# Mutating a minibinder against the Clp R domain of ClpA

The target is the Clp R domain of the ATP-dependent Clp protease ATP-binding subunit ClpA homolog from *Trieres chinensis*. The binding site combines a helix near the N terminus with part of a later helix and several neighbouring loops.

Target sequence: FEKFTEGAIKVIMLSQEEARRMGHNFVGTEQLLLGIIGQRHGIGARALKKQKVTLKKARREIELYIGRGTGFVASEIPFTPRAKRVLEMAVHEGKDLGQNFVGTEHILLALISESDGVAMRTLDKLGVNIPKLRNLILMYIEEN

The starting design is a 92-residue minibinder that meets this surface mainly through its first and third helices.

Starting sequence: SLSSRESVFRLFRTLRKRLKKLIKRLKEEAKEEPRYQKYYDQLKELMRRKKGISGDKKKEYDFAMQALDILEELQDVKEEVERERERERERQ

Here is the predicted structure of the unmutated complex.
């Protein structure tokens, strides 16, 4: 996590909150997605907002898929294997763009590149155009 | 790869290290921009309180979230300050 920006760190912490809020003992790609949306100052959130993705809509759609958990939740909630893979891929997304850090944009690019799981189903259900989302992210990265 | 050593609670060490550096820089910046003083004071107080929370995972989580919220507010202020300075440069 040394290369994670403060925004990316907040994504991780918000993903913990979202899993806890729903009573789940895991942080999946769906919680990472909710964390990205919740970090409103991040490039990830800006790109998703341009595609009409809101936290309220995403939470509702995710809850419809996976339901609420059974109530007990640890103080540190482990990542699913897919979520771990996405976080590892986010490092590579930064490197491939010549950037020596991991921002919210790289986590979102990694979600798209991993291409499966509950986060991607959620984006599909919300009507997100994935090629357009990728292009928006890349455009916002270049503007900075 | 993400191992057990990459747990969420290891983020607290990273965040604390960055806060120490930021607080030193913010002390000097607040001399030239009074709007930063509030955030310097908030971060100093937060770091002072952290001495009693080592090993308490819930309190470390709460510390991290509070720090990140303060940093987000500070970012908003820094962006506003920079917009004001850019407008002033354009008038000169």

All structures and changes in binding described here are computed predictions, not laboratory measurements. Each mutant is made from the incumbent, the best binder so far, and compared with it. The mutated residues are always the binder's.

## Tyr61 to Ser and Asp69 to Gln

With Tyr61 changed to Ser and Asp69 to Gln, predicted binding stays about the same, and neither mutation is kept. In helix 3, Tyr61 lies against target Met13 and Gln16, whereas serine only grazes Met13. Gln69 gives up the salt bridge to target Lys10. Either these contacts matter little, or a new hydrogen bond from binder Thr14 to target Glu2 compensates.

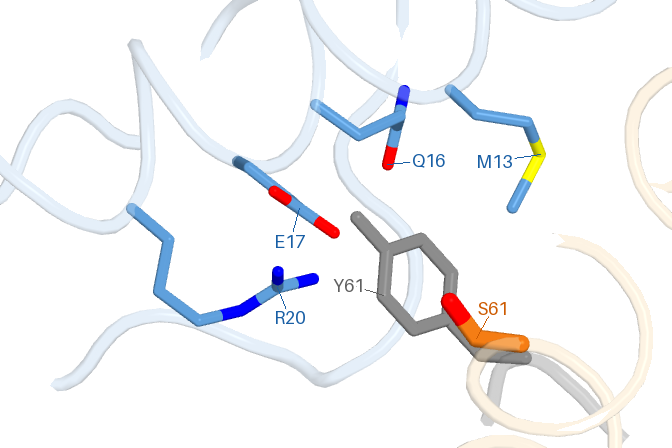
Tyr61 to Ser near target Met13 and Gln16, with the old side chain gray, the new one orange and target residues blue. Here and below, any dashes link polar atoms that lie close in one sampled model; a bond that most other predictions lack is treated as absent in the text.

## Glu6 to Tyr and Phe9 to Arg

Changing Glu6 to Tyr and Phe9 to Arg in helix 1 leaves predicted binding level. The tyrosine trades a hydrogen bond to the target's Phe1 backbone for contact with its Phe1, Phe79, Lys84, Leu87 and Glu88, while the arginine largely lets go of target Glu76. Gain and loss may cancel, and the start remains the incumbent.

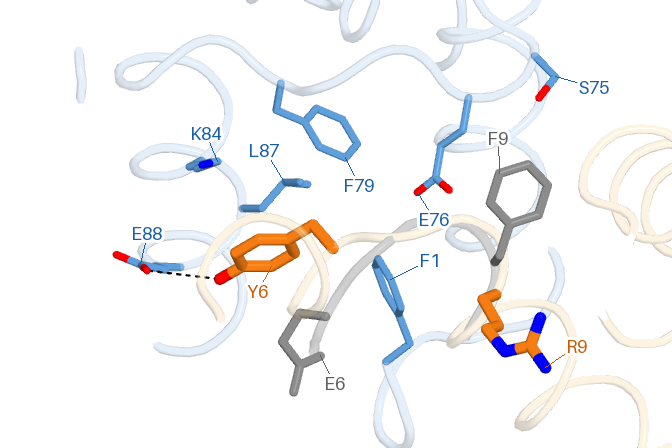
Glu6 to Tyr and Phe9 to Arg, with target Phe1, Glu76, Phe79 and Glu88.

## Val8 to Leu

The Val8 to Leu mutant is predicted to bind about as well as the start and is set aside. Valine touches target Met13, Gln16 and Glu76, but leucine keeps only Glu76, so the larger branched side chain buys no extra packing.

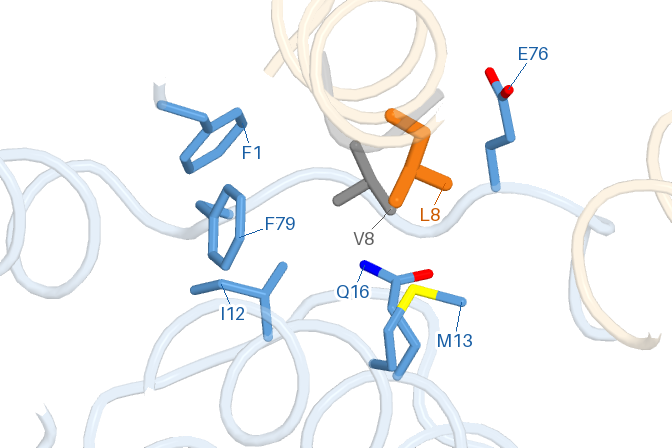
Val8 to Leu among target Met13, Gln16 and Glu76.

## Asp76 to Arg

Reversing a helix 3 charge, Asp76 to Arg, makes no appreciable difference to predicted binding and is not retained. Both side chains hydrogen-bond to target His41. Arginine also rests against that ring, but its positive charge comes near target Arg40, which may offset the gain.

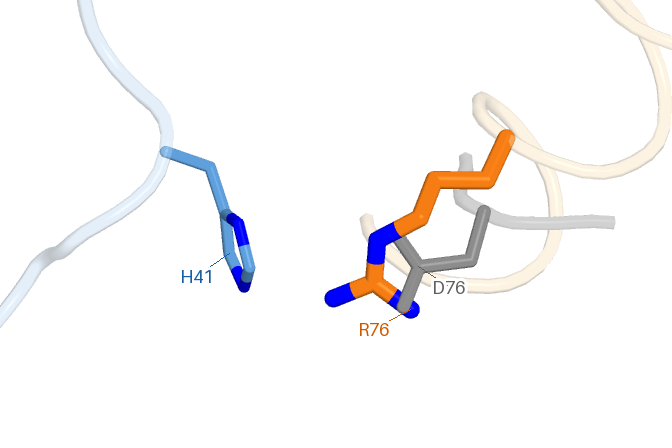
Asp76 to Arg beside target His41.

## Ser7 to His and Thr14 to Met

Together, Ser7 to His and Thr14 to Met give much the same predicted binding, so the incumbent stands. Histidine reaches target Phe1, and its backbone takes over the serine's hydrogen bonding to target Glu76. Methionine settles against target Phe1, Glu2 and Ile9, a surface the threonine hardly reaches. Added contact evidently does not guarantee improvement.

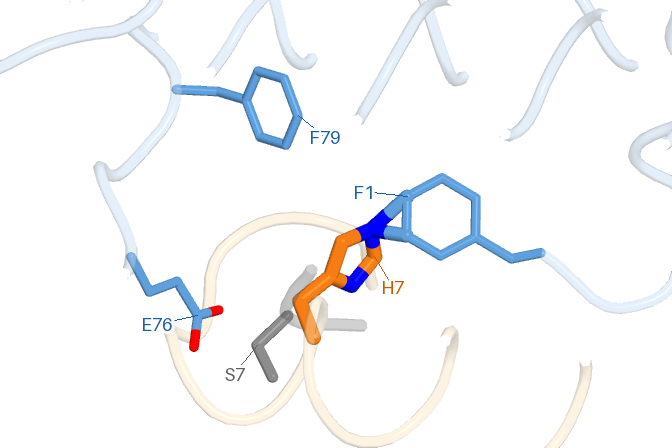
Ser7 to His with target Phe1, Glu76 and Phe79.

## Ser1 to Lys

Predicted binding is essentially unchanged by Ser1 to Lys, which is dropped. The terminal serine only brushes target Glu88, and lysine finds no lasting partner. Binder Leu2 moves from target Phe1 and Leu87 to Phe4 and Val91, suggesting a loosely placed tail.

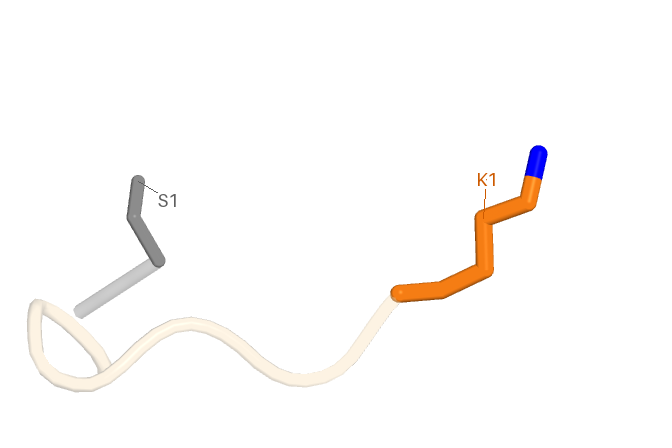
Ser1 to Lys, with the old binder laid onto the new pose and no target residue near enough to draw.

## Ser7 to Ile

The Ser7 to Ile mutant is predicted to bind far better and becomes the incumbent. The hydrogen bond to target Glu76 gives way to packing against target Phe1, Phe79 and Lys84. Two aromatic rings and a lysine's aliphatic stem make a greasy patch, which probably suits isoleucine better than polar serine or histidine. Nearby, binder Ser4 gains a hydrogen bond to the target's Phe79 backbone.

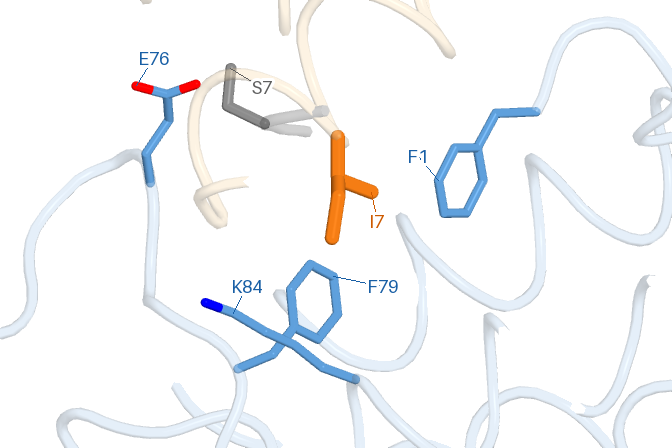
Ser7 to Ile with target Phe1, Glu76, Phe79 and Lys84.

## Thr14 to Leu and Tyr61 to Val

With Thr14 changed to Leu and Tyr61 to Val, the design is predicted to bind slightly better, and both are carried forward. Leu14 keeps contact with target Glu2 but not Ile9. Val61 lies against target Met13, Gln16 and Glu17 without the tyrosine's hydrogen bonds. These contacts do not readily explain the gain, and neither mutation can be credited alone.

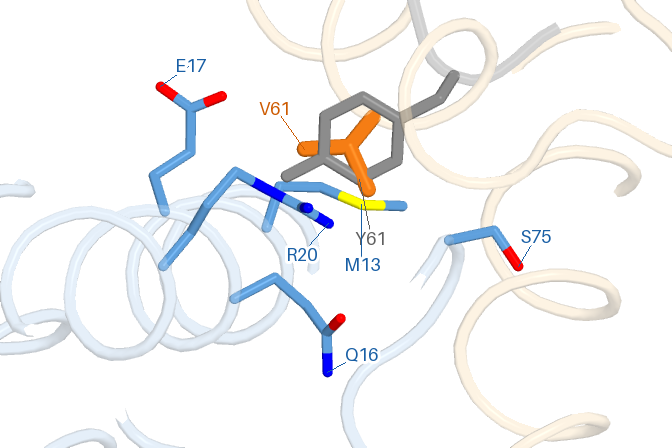
Tyr61 to Val beside target Met13, Gln16 and Glu17.

## Ile7 to Asp

Mutating Ile7 to Asp gives a design predicted to bind far worse, so isoleucine stays. In the incumbent it sits against target Phe1 and Phe79, but the mutant cannot be placed reliably on the target. The likely cause is the cost of stripping water from a carboxylate to set it among aromatic rings.

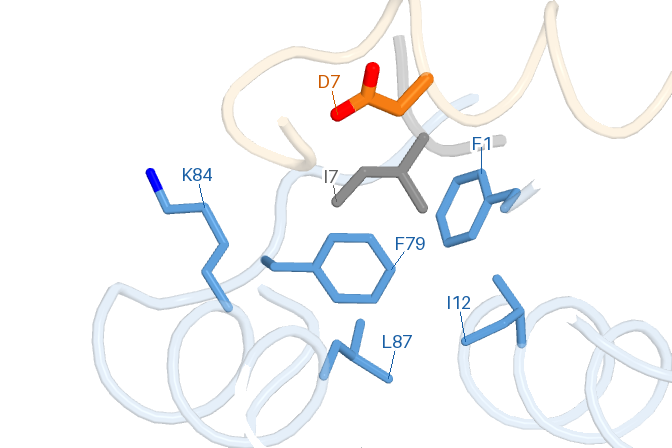
Ile7 to Asp with target Phe1, Phe79 and Lys84.

## Glu72 to Leu

The helix 3 mutant Glu72 to Leu is predicted to bind worse and is discarded. Glutamate forms a salt bridge with target Lys10 and a hydrogen bond with target Gln39. Leucine touches target Glu6 and Lys10 but can make neither polar interaction, which probably accounts for the loss.

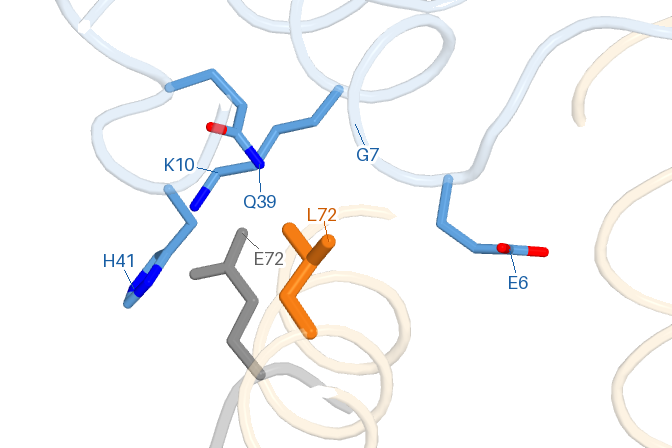
Glu72 to Leu near target Glu6, Lys10, Gln39 and His41.

## Val8 to Met and Lys57 to Tyr

Combining Val8 to Met with Lys57 to Tyr yields a new incumbent, predicted to bind far better. Methionine keeps the valine's contacts with target Met13 and Gln16 and extends to Ile12 and Phe79. In helix 3, Tyr57 lies on target Glu76, where lysine touched both Ser75 and Glu76. A flexible, unbranched chain at position 8 may fill space that valine and leucine miss, although the pairing leaves its share of the gain uncertain.

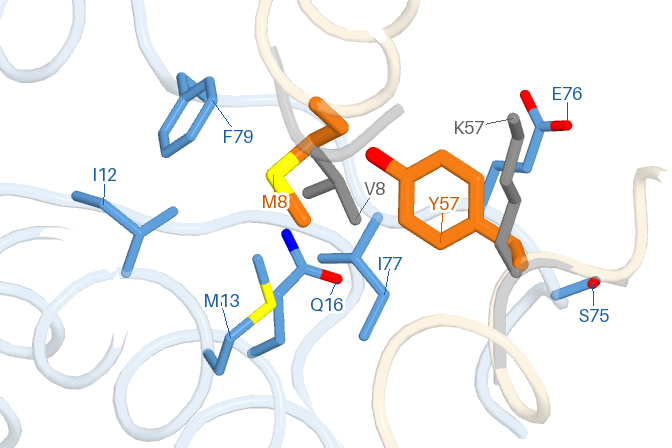
Val8 to Met and Lys57 to Tyr, with target Ile12, Met13, Gln16, Glu76 and Phe79.

## Arg18 to Leu

After Arg18 to Leu, the design is predicted to bind slightly better, and the mutation is kept. Arginine hydrogen-bonds to the target backbone at Glu2 and Phe4 and pairs with target Glu6, while leucine simply leans on Glu6. Those polar bonds may barely repay their desolvation. New contacts elsewhere could also help, including binder Leu15 on target Ile9 and a hydrogen bond from binder Tyr57 to target Gln16.

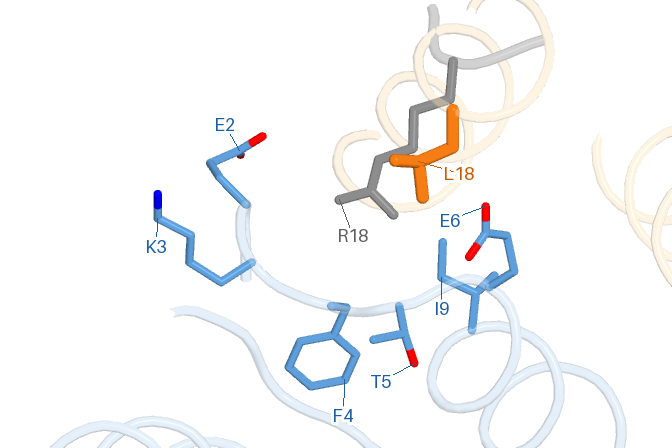
Arg18 to Leu with target Glu2, Phe4 and Glu6.

## Leu68 to Tyr

The Leu68 to Tyr mutant is predicted to bind worse, leaving the incumbent in place. Leucine fits against Glu6, Ile9, Lys10 and Met13 on the target helix. Tyrosine adds hydrogen bonds to that helix's backbone but loses Met13, and binder Met65, Asp69 and Leu71 lose contacts too. The ring is probably too bulky for helix 3 to seat closely.

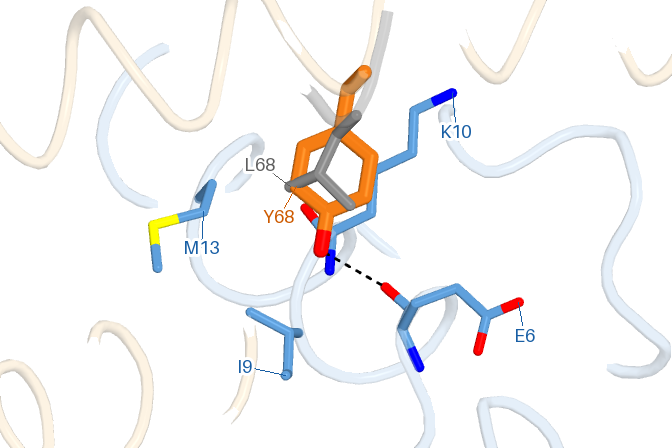
Leu68 to Tyr against target Glu6, Ile9, Lys10 and Met13.

## Glu72 to Tyr

Changing Glu72 to Tyr worsens predicted binding, so glutamate is retained. In this incumbent it forms salt bridges with target Lys10 and Arg40. Tyrosine contacts target Lys10 and His41 and hydrogen-bonds to Gln39, but that apparently cannot replace a negative charge in this basic patch.

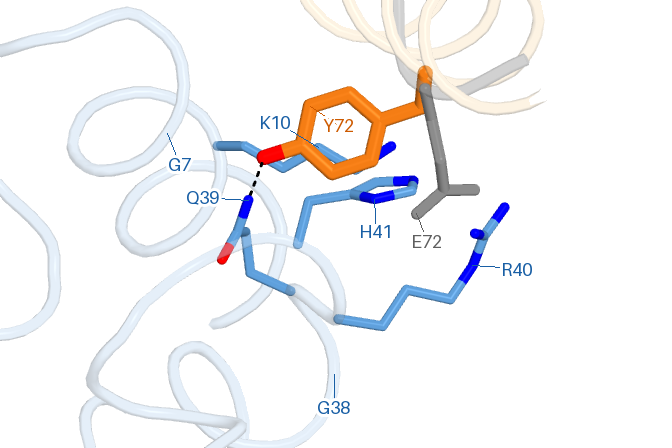
Glu72 to Tyr among target Lys10, Gln39, Arg40 and His41.

## Leu14 to Thr and Leu18 to Lys

Leu14 to Thr with Leu18 to Lys leaves predicted binding about where it is, and the pair is not adopted. Threonine loses target Phe4 but hydrogen-bonds to the target's Phe1 backbone, while lysine keeps target Glu6 and adds Thr5. This stretch of helix 1 seems to accept polar side chains as well as leucines.

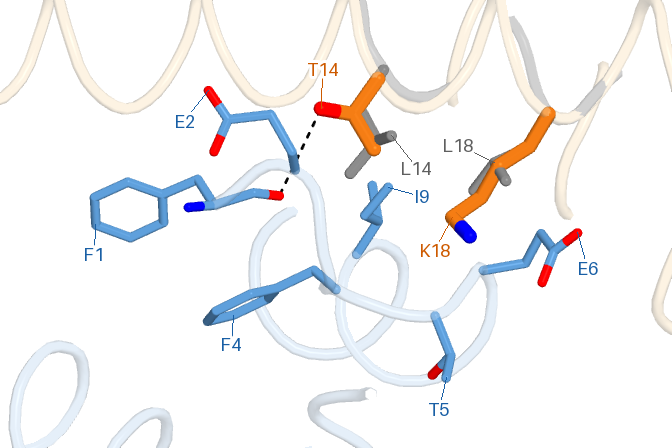
Leu14 to Thr and Leu18 to Lys, with target Phe1, Phe4, Thr5 and Glu6.

## Ser4 to Trp and Ile7 to Val

A mutant carrying Ser4 to Trp and Ile7 to Val is predicted to bind worse and goes no further. Tryptophan adds contact with target Glu76 but forfeits the hydrogen bond to the target's Phe79 backbone. Valine, one carbon smaller than isoleucine, holds target Phe1 but loses Phe79 and Lys84. Either loss could be responsible.

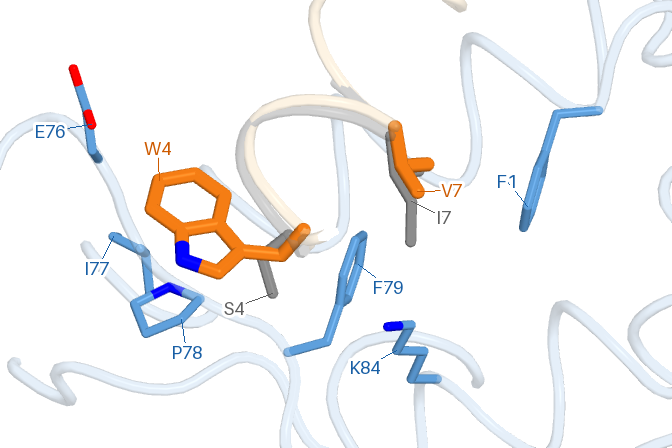
Ser4 to Trp and Ile7 to Val, with target Phe1, Glu76, Phe79 and Lys84.

## Asp69 to Gln

On its own, Asp69 to Gln is roughly neutral for predicted binding, and the incumbent is unchanged. The salt bridge to target Lys10 disappears, and glutamine finds no stable replacement. That bridge may be dispensable because binder Glu72 also pairs with the lysine.

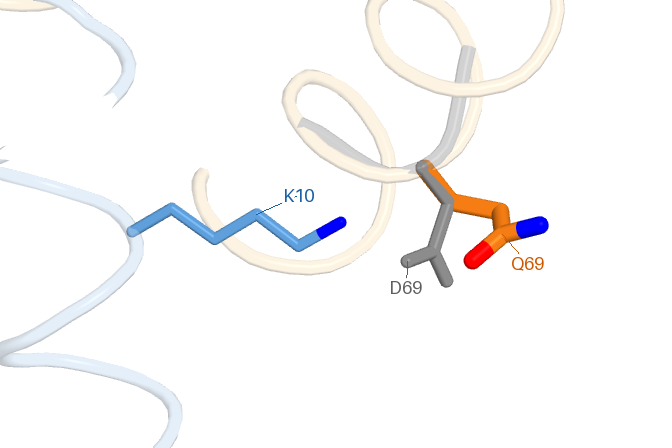
Asp69 to Gln beside target Lys10.

## Tyr57 to Pro

With Tyr57 changed to Pro, the design is predicted to bind worse, so tyrosine remains. Proline still touches target Ser75 and Glu76 but loses the hydrogen bond to target Gln16. It may also disturb helix 3, since farther along, binder Leu68 loses contact with target Met13.

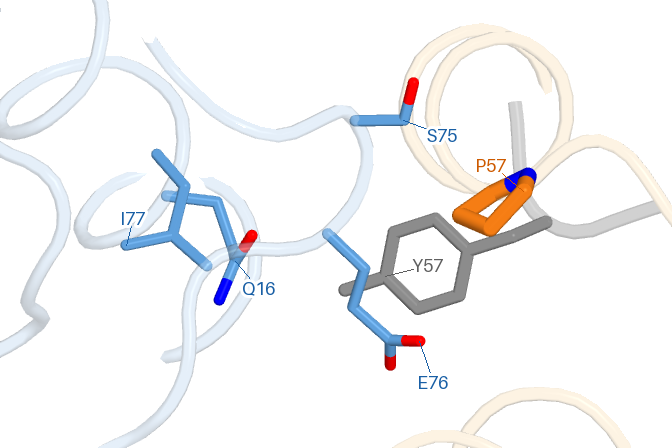
Tyr57 to Pro with target Gln16, Ser75 and Glu76.

## Ile7 to Lys and Glu72 to Thr

The mutant combining Ile7 to Lys and Glu72 to Thr is predicted to bind far worse and is rejected. Lys7 loses target Phe79 and brings a positive charge beside target Phe1 and Lys84. Thr72 offers a hydrogen bond to target Lys10 in place of salt bridges to Lys10 and Arg40. Both plausibly hurt, given the other variants at these positions, but their effects cannot be separated.

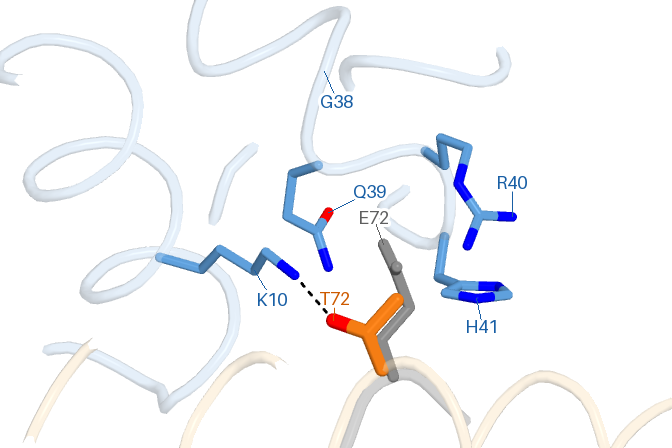
Glu72 to Thr near target Lys10, Arg40 and His41.

## The final design

The overall best is the incumbent established by Arg18 to Leu, which also carries Ser7 to Ile, Val8 to Met, Thr14 to Leu, Lys57 to Tyr and Tyr61 to Val. It is predicted to bind far better than the start, with a confidently modelled interface.

Final sequence: SLSSREIMFRLFRLLRKLLKKLIKRLKEEAKEEPRYQKYYDQLKELMRRKKGISGDYKKEVDFAMQALDILEELQDVKEEVERERERERERQ

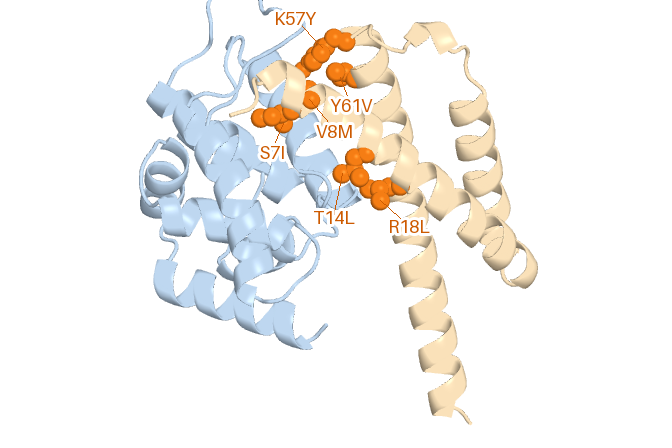
The final complex, with the target pale blue, the binder pale orange and side chains that differ from the start as orange spheres.

## What this target wants from a binder

On helix 1, the predictions favor a hydrophobic anchor, most clearly isoleucine at position 7 against target Phe1, Phe79 and Lys84. They also favor binder Met8, reaching target Ile12 and Phe79, together with binder Tyr57 on helix 3, beside target Gln16 and Glu76. Farther along that helix, they prefer leucine at position 68 against the target's N-terminal helix and glutamate at position 72 facing target Lys10 and Arg40. Binder positions 1, 14, 18, 61, 69 and 76 appear more tolerant.

The predictions argue against a charge at position 7, an uncharged residue at 72, a bulky ring at 68 and proline at 57. They also disfavor enlarging binder Ser4 while shortening Ile7, though that evidence comes only from the pair.